# Fitting a minibinder to a charged strand edge of octanoyltransferase

The site on this octanoyltransferase from Silvanigrellales posed a mixed chemical problem. Lysines and arginines surrounded a strand edge and a patch of aliphatic side chains, so a partner had to accommodate positive charge, backbone polarity and nonpolar surface together.

Target sequence: MEIKYLGLMPYSDALGLMESMHAEIVANPFKEGVILVVQHPPTVTMGKRELFEDMIVPPEQLKYKGVAYHKIDRGGSVTVHEPGQIVIYPIFHIDKQKQSVRSYVNHLEEAMIETAQHYGVAANRDEINPGVWVGQNKIGAVGIRILNKVTKHGIAFNVNNSLETFTTIVPCGLRGRGVINLESAVNENKSLTICESKIINIDEVSKILAEKIREKLFK

Starting binder, 64 residues: MDTAKVPANDVYYDADLGAYVTDDGYYVKDGNLYDPDGNILLEKIDDNFDLYLKDDFLYFKRRR

Folding the sequences together gives this model.
Amino acid sequence: MEIKYLGLMPYSDALGLMESMHAEIVANPFKEGVILVVQHPPTVTMGKRELFEDMIVPPEQLKYKGVAYHKIDRGGSVTVHEPGQIVIYPIFHIDKQKQSVRSYVNHLEEAMIETAQHYGVAANRDEINPGVWVGQNKIGAVGIRILNKVTKHGIAFNVNNSLETFTTIVPCGLRGRGVINLESAVNENKSLTICESKIINIDEVSKILAEKIREKLFK
Amino acid sequence: MDTAKVPANDVYYDADLGAYVTDDGYYVKDGNLYDPDGNILLEKIDDNFDLYLKDDFLYFKRRR
């Protein structure tokens, strides 16, 4: 399973690539899957639930804040992408890879949890709210769809992003909860020591997270 | 083997509901399989169940 590191890419370009690769595997189920690793400029996406009450900034106003808006076919409602957030799209035939739907989601969550643990951050699932959490703050999200037995979309994991684009929405988990990135969690986790703030290299995190996903999905 | 199947070509995970939803509106939530009208087709079992998308069906199977 190849991992392709795409860097910072407009959401529409990454979506087009993901859709093309999805279609190729649908047409040929024996085609080897791919893991796309990307970052996006500030972007709001609306998924299938279309809960517009979760948008603080209306879609037509986002462009004036330099934020792209896309309505897409992933699960859930609204979410955000921005520079410093890792986005990973695993695209593969779920049945040919012997993956169950639940184990697929569990593997994605475990990969994010283990990546945080590599940096000394205790991340967990929440009993009620989906995603990966550090205390009451969401660090990672899962938004997938499986169409014609081929996976689409994937995960978003906050590394060193500003979190400013999140102020345009009320994402899942802001019901008395917030968002966090890995760099902040690392520095808060060590707040009892007088040490310099650590800078987290997103390229390093991207490699760790993508390799853990590949390992869990393709043992 | 405790198994059930419903037609599905398309499954998404609805993170707001904590549910897996099919194209025809069948859904899996809290270990229960529901039809589109909200009737339970397979009752909650322990965490040993799994979901397989195969042959245009979503199979609800106990892992052991």
């Amino acid at each position: 399973m190849e991992i392709k590191y795409l860097g910072l890419m407009p959401y529409s370009d990454a979506l087009g690539l993901m859709e093309s690769m999805h279609a190729e595997i649908v047409a040929n189920p024996f085609k080897e899957g791919v893991i796309l690793v990307v970052q996006h400029p500030p972007t709001v996406t609306m998924g299938k639930r279309e809960l517009f009450e979760d948008m603080i900034v209306p879609p037509e106003q986002l462009k004036y804040k330099g934020v792209a808006y896309h309505k897409i076919d992933r699960g859930g409602s609204v979410t955000v992408h921005e520079p410093g957030q890792i986005v990973i799209y695993p695209i593969f035939h779920i049945d040919k890879q012997k993956q169950s739907v639940r184990s697929y989601v569990n593997h994605l969550e475990e990969a994010m949890i283990e990546t945080a643990q590599h940096y000394g951050v205790a991340a967990n699932r929440d009993e009620i709210n989906p995603g990966v959490w550090v205390g009451q703050n969401k660090i990672g999200a899962v938004g997938i769809r499986i169409l014609n037995k081929v996976t689409k979309h994937g995960i978003a994991f906050n590394v060193n992003n500003s979190l400013e684009t999140f102020t345009t929405i009320v994402p899942c988990g802001l019901r008395g909860r917030g968002v966090i990135n890995l760099e902040s969690a690392v520095n808060e986790n060590k707040s009892l020591t007088i040490c310099e703030s650590k800078i987290i290299n997103i390229d390093e995190v991207s490699k760790i997270l993508a390799e853990k996903i590949r390992e869990k999905l393709f043992k | 083997m405790d198994t059930a199947k419903v037609p599905a070509n398309d499954v998404y995970y609805d993170a707001d509901l904590g549910a897996y939803v099919t194209d025809d509106g069948y859904y899996v939530k809290d270990g229960n399989l529901y039809d589109p009208d909200g009737n339970i087709l397979l009752e909650k079992i322990d965490d040993n169940f799994d979901l397989y998308l195969k042959d245009d069906f979503l199979y609800f199977k106990r892992r052991r």

All structures and outcomes here were computed predictions, and none was tested experimentally.

At the start, binder Asn9, Val11 and Tyr13 made backbone hydrogen bonds with target Asn148, Ile146 and Ile144. Binder Asp10 formed a salt bridge with target Arg145, as did binder Asp14 and Asp16 with target Arg49. Binder Tyr20 and the strand around Leu51 met the target helix carrying Val101 and Arg102. Each step made replacements in the baseline, the best binder so far.

## The target helix and the paired strands

Step 1 was p.Leu17Lys + p.Leu51Phe. Judged against the baseline, its predicted hold on the target was neither firmer nor looser. Binder Phe51 kept the backbone bond to target Val101 and added packing against that residue and Arg102. Binder loop residue 17 still lay against target Arg49 but now shared its charge, so a gain and a penalty may have cancelled. Neither replacement was kept.

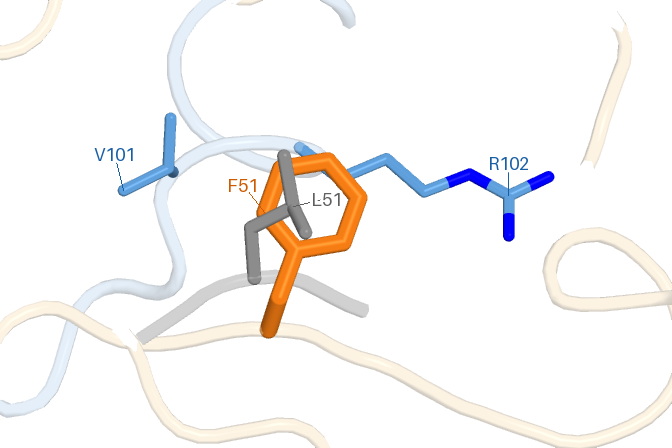
Replacement p.Leu51Phe beside target Val101 and Arg102, with the old side chain gray, the new one orange and target residues blue. These views use one predicted model apiece and draw its polar contacts as dashes; the text goes by what most predictions agree on, which may be fewer bonds.

In step 2, the predicted effect of p.Tyr20Asp was much weaker binding. The tyrosine had reached from a binder strand to target Val101, Arg102 and Val105, and the variant could not be placed reliably. A short carboxylate was probably a poor cover for valines, even with an arginine nearby.

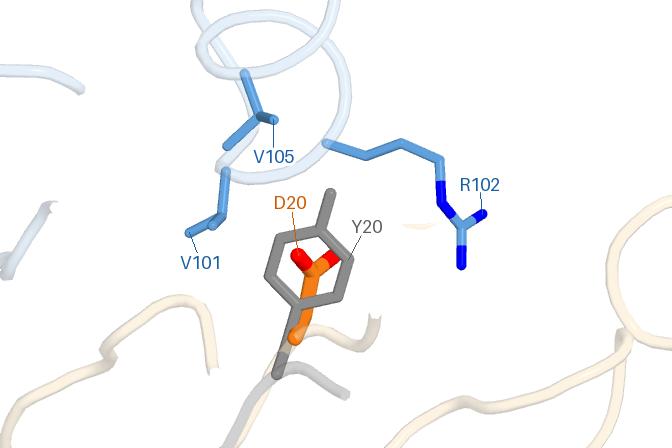
Replacement p.Tyr20Asp with target Val101, Arg102 and Val105.

Step 3 introduced p.Val11Gly + p.Asp50Tyr. The modelled effect on the binder's hold: far looser. Binder Val11 had paired with the backbone of target Ile146, and binder Asp50 had rested against target Ser100. No dependable complex emerged. Glycine may have made the pairing strand too flexible, although its effect was not separated from the tyrosine's.

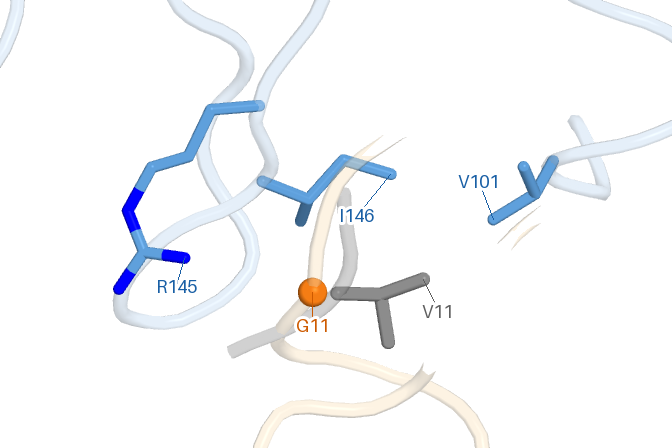
Replacement p.Val11Gly with target Val101, Arg145 and Ile146.

Step 4, p.Tyr12Lys + p.Leu51His, had a far looser predicted hold than the baseline. Binder Tyr12 had lain across target Lys48, Gly75 and Arg145, where a lysine could be repelled. Histidine also brought polarity to the binder position bonded to target Val101. Either could explain why the variant's placement became uncertain.

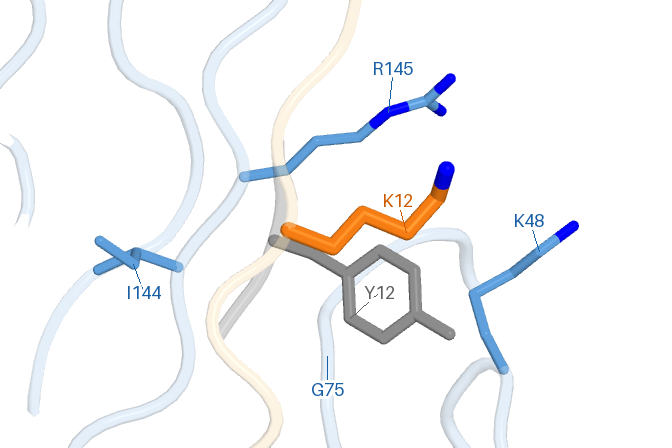
Replacement p.Tyr12Lys with target Lys48, Gly75, Ile144 and Arg145.

In step 5, p.Leu51Ala + p.Asp56Ser was expected to weaken binding greatly, and no convincing arrangement was found. Alanine could in principle have kept the backbone bond to target Val101, and binder loop residue Asp56 had only grazed target Lys149. The old contacts therefore did not explain so large a loss.

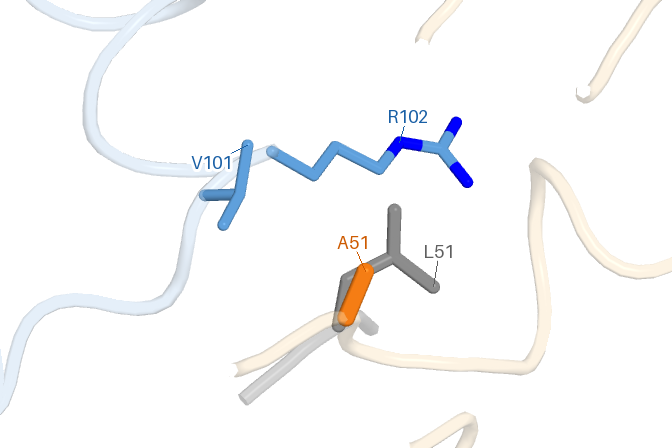
Replacement p.Leu51Ala with target Val101 and Arg102.

Step 6 introduced p.Tyr20Glu. The computed effect on the hold: much looser, with no reliable position for the binder. Glutamate's longer reach did not rescue what aspartate had lost, suggesting that an acid could not stand in for the ring against target Val101, Arg102 and Val105.

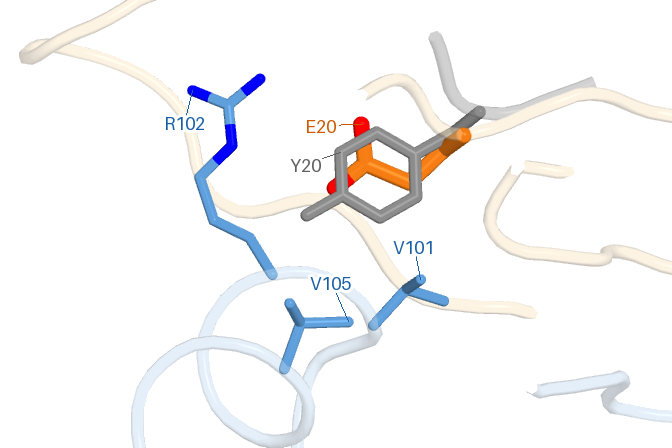
Replacement p.Tyr20Glu with target Val101, Arg102 and Val105.

## Around target Arg145 and Lys149

Step 7 was p.Asp10Tyr + p.Lys54His. Against the baseline, its modelled hold was far looser. Binder Asp10 had paired with target Arg145 and touched Leu147, whereas binder Lys54, on another strand, had only brushed target Asp95 and Lys149. The variant's placement was unresolved. Losing the salt bridge was a plausible cause, though not an isolated one.

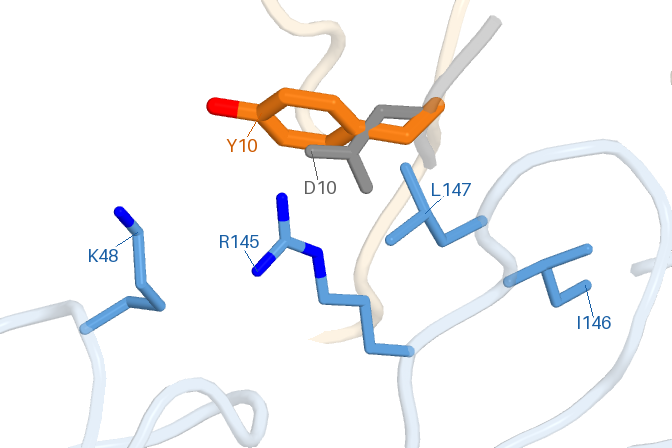
Replacement p.Asp10Tyr with target Lys48, Arg145, Ile146 and Leu147.

In step 8, the predicted effect of p.Asp55Trp + p.Asp56Phe was much weaker binding. Both loop aspartates had made only marginal contact with target Lys149, yet the variant gave no trustworthy complex. Bulky aromatics may have distorted the loop, or removing the acids may have reduced attraction to this basic site.

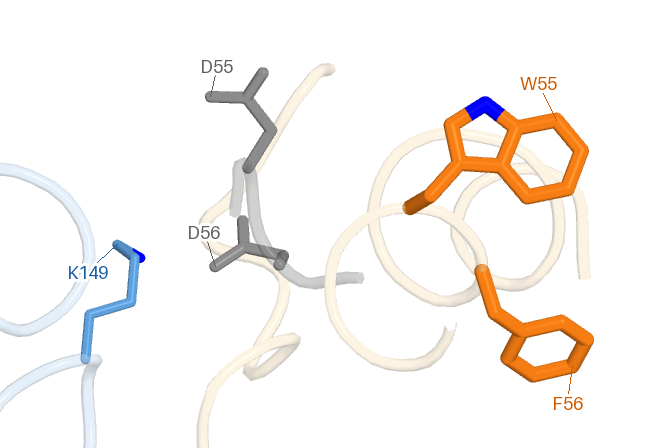
Replacements p.Asp55Trp + p.Asp56Phe near target Lys149, with the variant laid onto the earlier design's pose.

## Around target Val101 and Arg102

Step 9 introduced p.Tyr20His. The predicted effect on the hold: looser. Histidine still touched target Val101 but no longer Arg102 or Val105. Binder Asp55 gained a backbone hydrogen bond to target Lys149, while binder Asp16 and Asp50 lost contacts with target Ser77 and Ser100, respectively. The smaller ring apparently did only part of tyrosine's job, and the starting design remained the baseline.

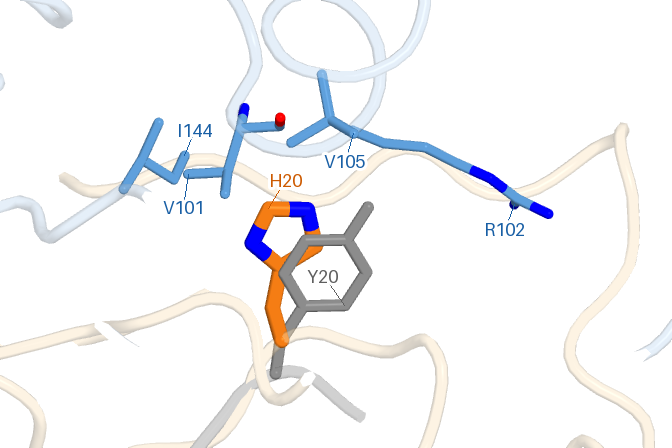
Replacement p.Tyr20His with target Val101, Arg102, Val105 and Ile144.

Step 10, p.Asp23Glu + p.Phe49Tyr, had a firmer computed hold than the baseline, and both replacements were carried forward. Binder loop position 23 had no persistent target contact before or after, and strand position 49 kept its backbone hydrogen bond to target Arg102. The gains lay elsewhere: binder Leu53 met target Val101, and the backbone of binder Asp55 bonded to target Lys149. Neither replacement could be credited alone.

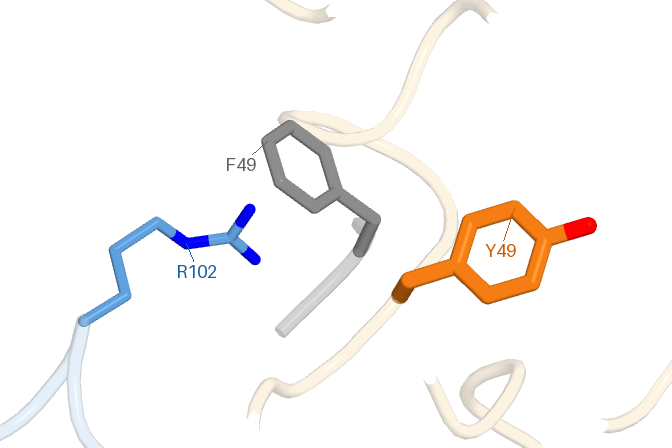
Replacement p.Phe49Tyr with target Arg102.

## The binder strand from Tyr49 to Lys54

In step 11, p.Leu53Ile was expected to make binding much weaker. In the new baseline, the leucine had nestled among target Ile94, Val101 and Ile146. Isoleucine no longer reached Ile94, and binder Lys54 lost its packing against target Asp95. Because the two side chains are isomers, the position of the branch probably mattered more than hydrophobicity.

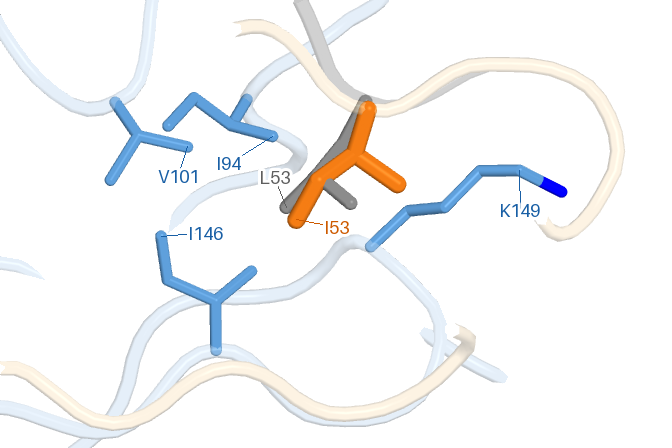
Replacement p.Leu53Ile with target Ile94, Val101, Ile146 and Lys149.

Step 12 introduced p.Tyr49His. The modelled effect on the hold: looser. The backbone bond to target Arg102 survived, while binder Asp55 lost its bond to target Lys149. However, binder Asp50, Leu51 and Asp56 gained contacts with target Ser100, Val101 and Lys149, respectively, so the contacts offered no clear explanation.

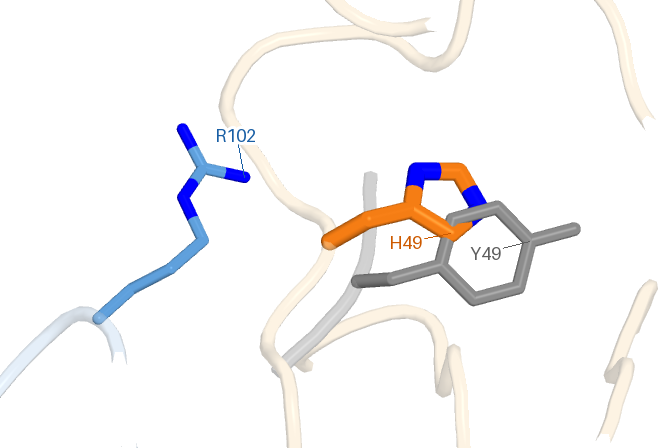
Replacement p.Tyr49His with target Arg102.

Step 13 was p.Lys54Leu. Judged against the baseline, its predicted hold was looser. Lysine had rested against target Asp95, whereas leucine only skimmed that residue and Lys149. A long, positive side chain presumably suited the acidic neighbor better. A new hydrogen bond from binder Tyr12 to target Lys48 did not compensate.

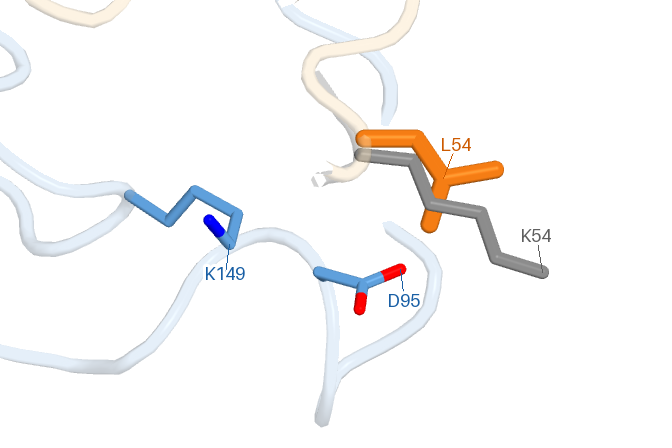
Replacement p.Lys54Leu with target Asp95 and Lys149.

## The helix face and the flanking loops

In step 14, the predicted effect of p.Tyr20Glu + p.Asp50Tyr was far weaker binding, and the binder could not be positioned with confidence. In this baseline, binder Tyr20 had covered target Val101 and Val105, while binder Asp50 had scarcely reached target Ser100. Given step 6, the glutamate alone may have been enough.

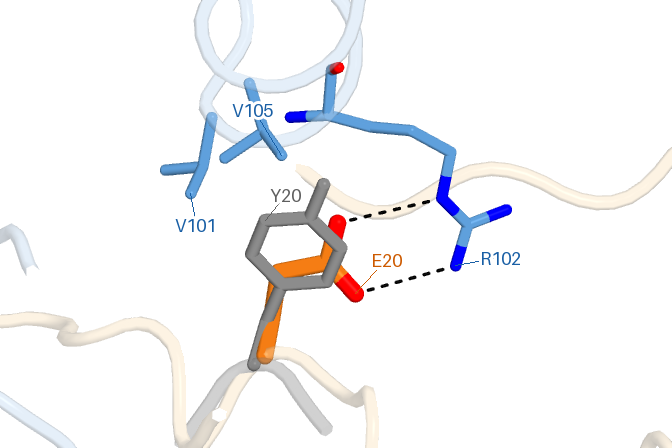
Replacement p.Tyr20Glu beside target Val101, Arg102 and Val105.

Step 15 introduced p.Asp16Glu. The computed effect on the hold: looser. This binder loop residue still touched target Gly76 and bonded to the backbone of target Ser77, but its salt bridge with target Arg49 gave way to simple packing. The extra methylene probably misplaced the carboxylate, outweighing a new hydrogen bond between binder Tyr12 and target Lys48.

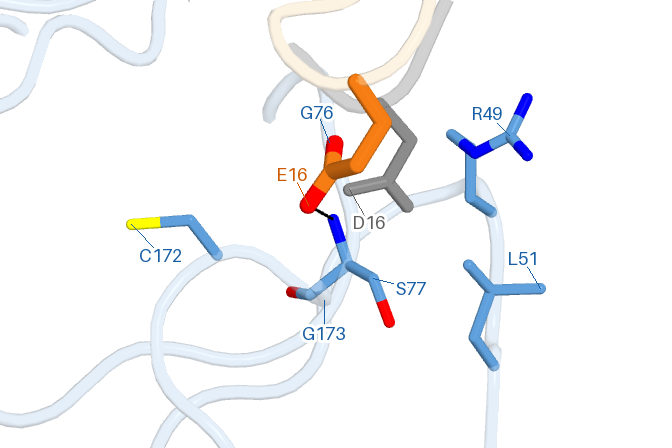
Replacement p.Asp16Glu with target residues including Arg49, Gly76, Ser77 and Cys172.

Step 16, p.Tyr52Trp, had a firmer predicted hold than the baseline and was kept. Tyrosine at this strand position had lain against target Ser100, and the broader indole extended over target Lys98 and Gln99 too, plausibly explaining the gain. Binder Asp50 now hydrogen-bonded to target Ser100, and binder Tyr49 leaned on target Arg102. A backbone bond to that arginine shifted from binder Asp46 to Asp47, while binder Leu53 lost contact with target Val101.

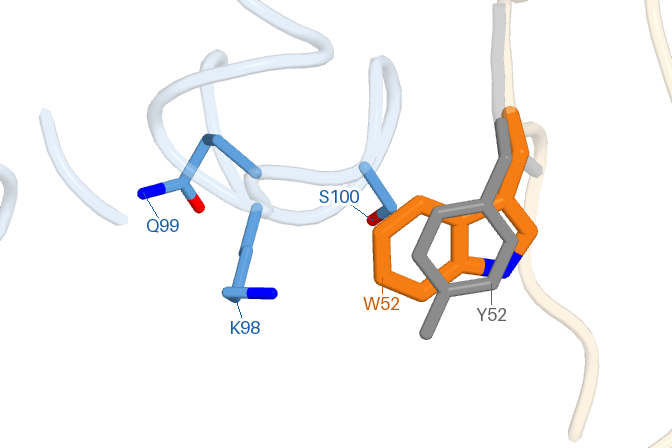
Replacement p.Tyr52Trp with target Lys98, Gln99 and Ser100.

In step 17, p.Met1Gln + p.Ala15Gly was expected to strengthen binding, and the variant became the baseline. Binder position 1 made no lasting target contact either way. Binder Ala15 had grazed target Pro130, and glycine lightly touched target Lys138 and Val142 as well. Binder Tyr13 shifted from target Pro130 to Val142 and binder Asp14 met target Gly76, although binder Asp16 and Asp50 lost some packing. Glycine may have let its loop settle differently, but it was not tested alone.

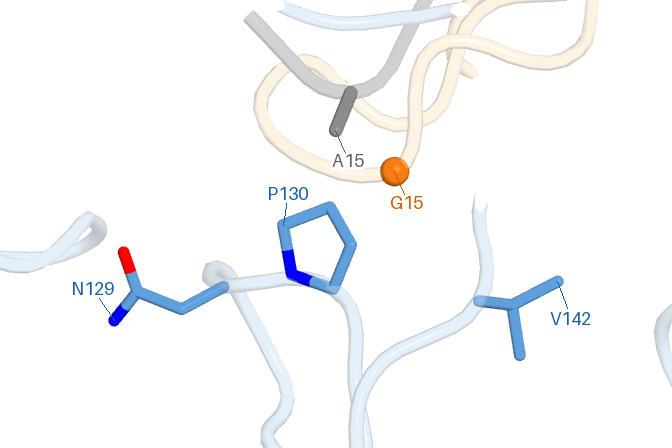
Replacement p.Ala15Gly with target Asn129, Pro130 and Val142.

Step 18 introduced p.Asp50Asn + p.Leu53Ala. The predicted effect on the hold: far looser. Binder Asn50 lost the hydrogen bond to target Ser100, and binder Ala53 exchanged packing against target Ile146 and Lys149 for a backbone bond to that lysine. Binder Trp52 now reached target Ile94 and Val101, while binder Tyr20 lost target Arg102 and Val105. The interface may have rearranged around the space left by leucine, though either replacement could have contributed.

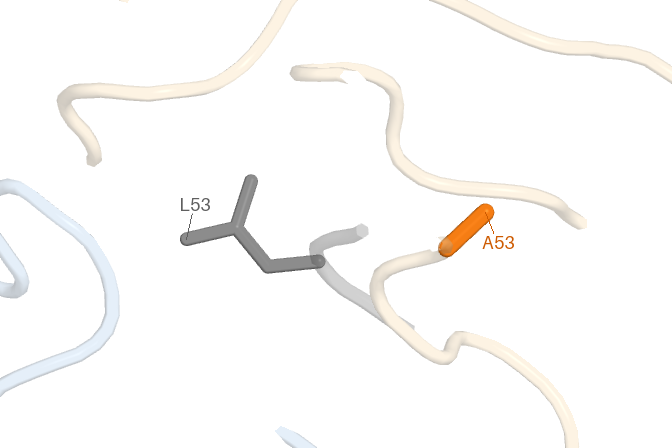
Replacement p.Leu53Ala, with the old binder laid onto the new pose and no target residue close enough to be drawn.

## The whole interface

The best design came from step 17 and carried p.Met1Gln + p.Ala15Gly + p.Asp23Glu + p.Phe49Tyr + p.Tyr52Trp. Its interface was modelled with confidence, and its predicted binding was far stronger than that of the starting design.

Final sequence: QDTAKVPANDVYYDGDLGAYVTEDGYYVKDGNLYDPDGNILLEKIDDNYDLWLKDDFLYFKRRR

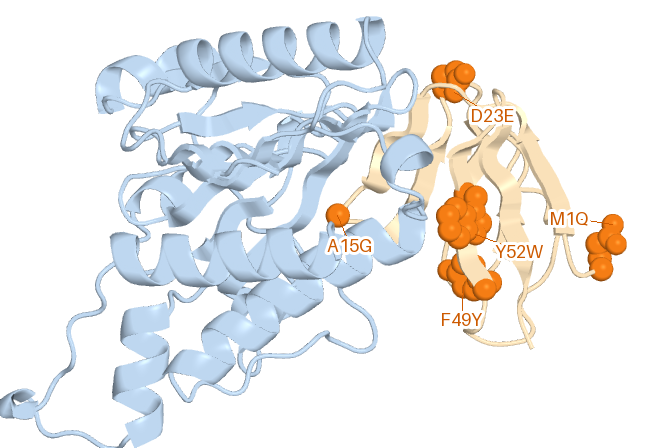
The whole final complex, with the target pale blue, the binder pale orange and side chains that differ from the start as orange spheres.

The predictions favored a binder whose residues 9, 11 and 13 paired with the target's backbone, with Tyr12 lying against target Lys48 and Arg145. Acids flanked this strand: binder Asp10 faced target Arg145, and binder Asp14 and Asp16 faced target Arg49. At position 16, the shorter acid was preferred.

Around the target helix, they favored binder Tyr20 over the valines, a broad tryptophan at 52, leucine rather than isoleucine at 53, lysine rather than leucine at 54, and tyrosine rather than histidine at 49. Binder positions 49 and 51 supplied backbone hydrogen bonds. Gln1, Gly15 and Glu23 were supported only as parts of paired replacements.

The clearest things to avoid in the binder were an acid or histidine at 20 and seemingly conservative swaps at 16 and 53. Glycine at 11, lysine at 12, alanine or histidine at 51, and removal of the aspartates at 10, 50, 55 or 56 also appeared in disfavored designs, but always alongside another replacement.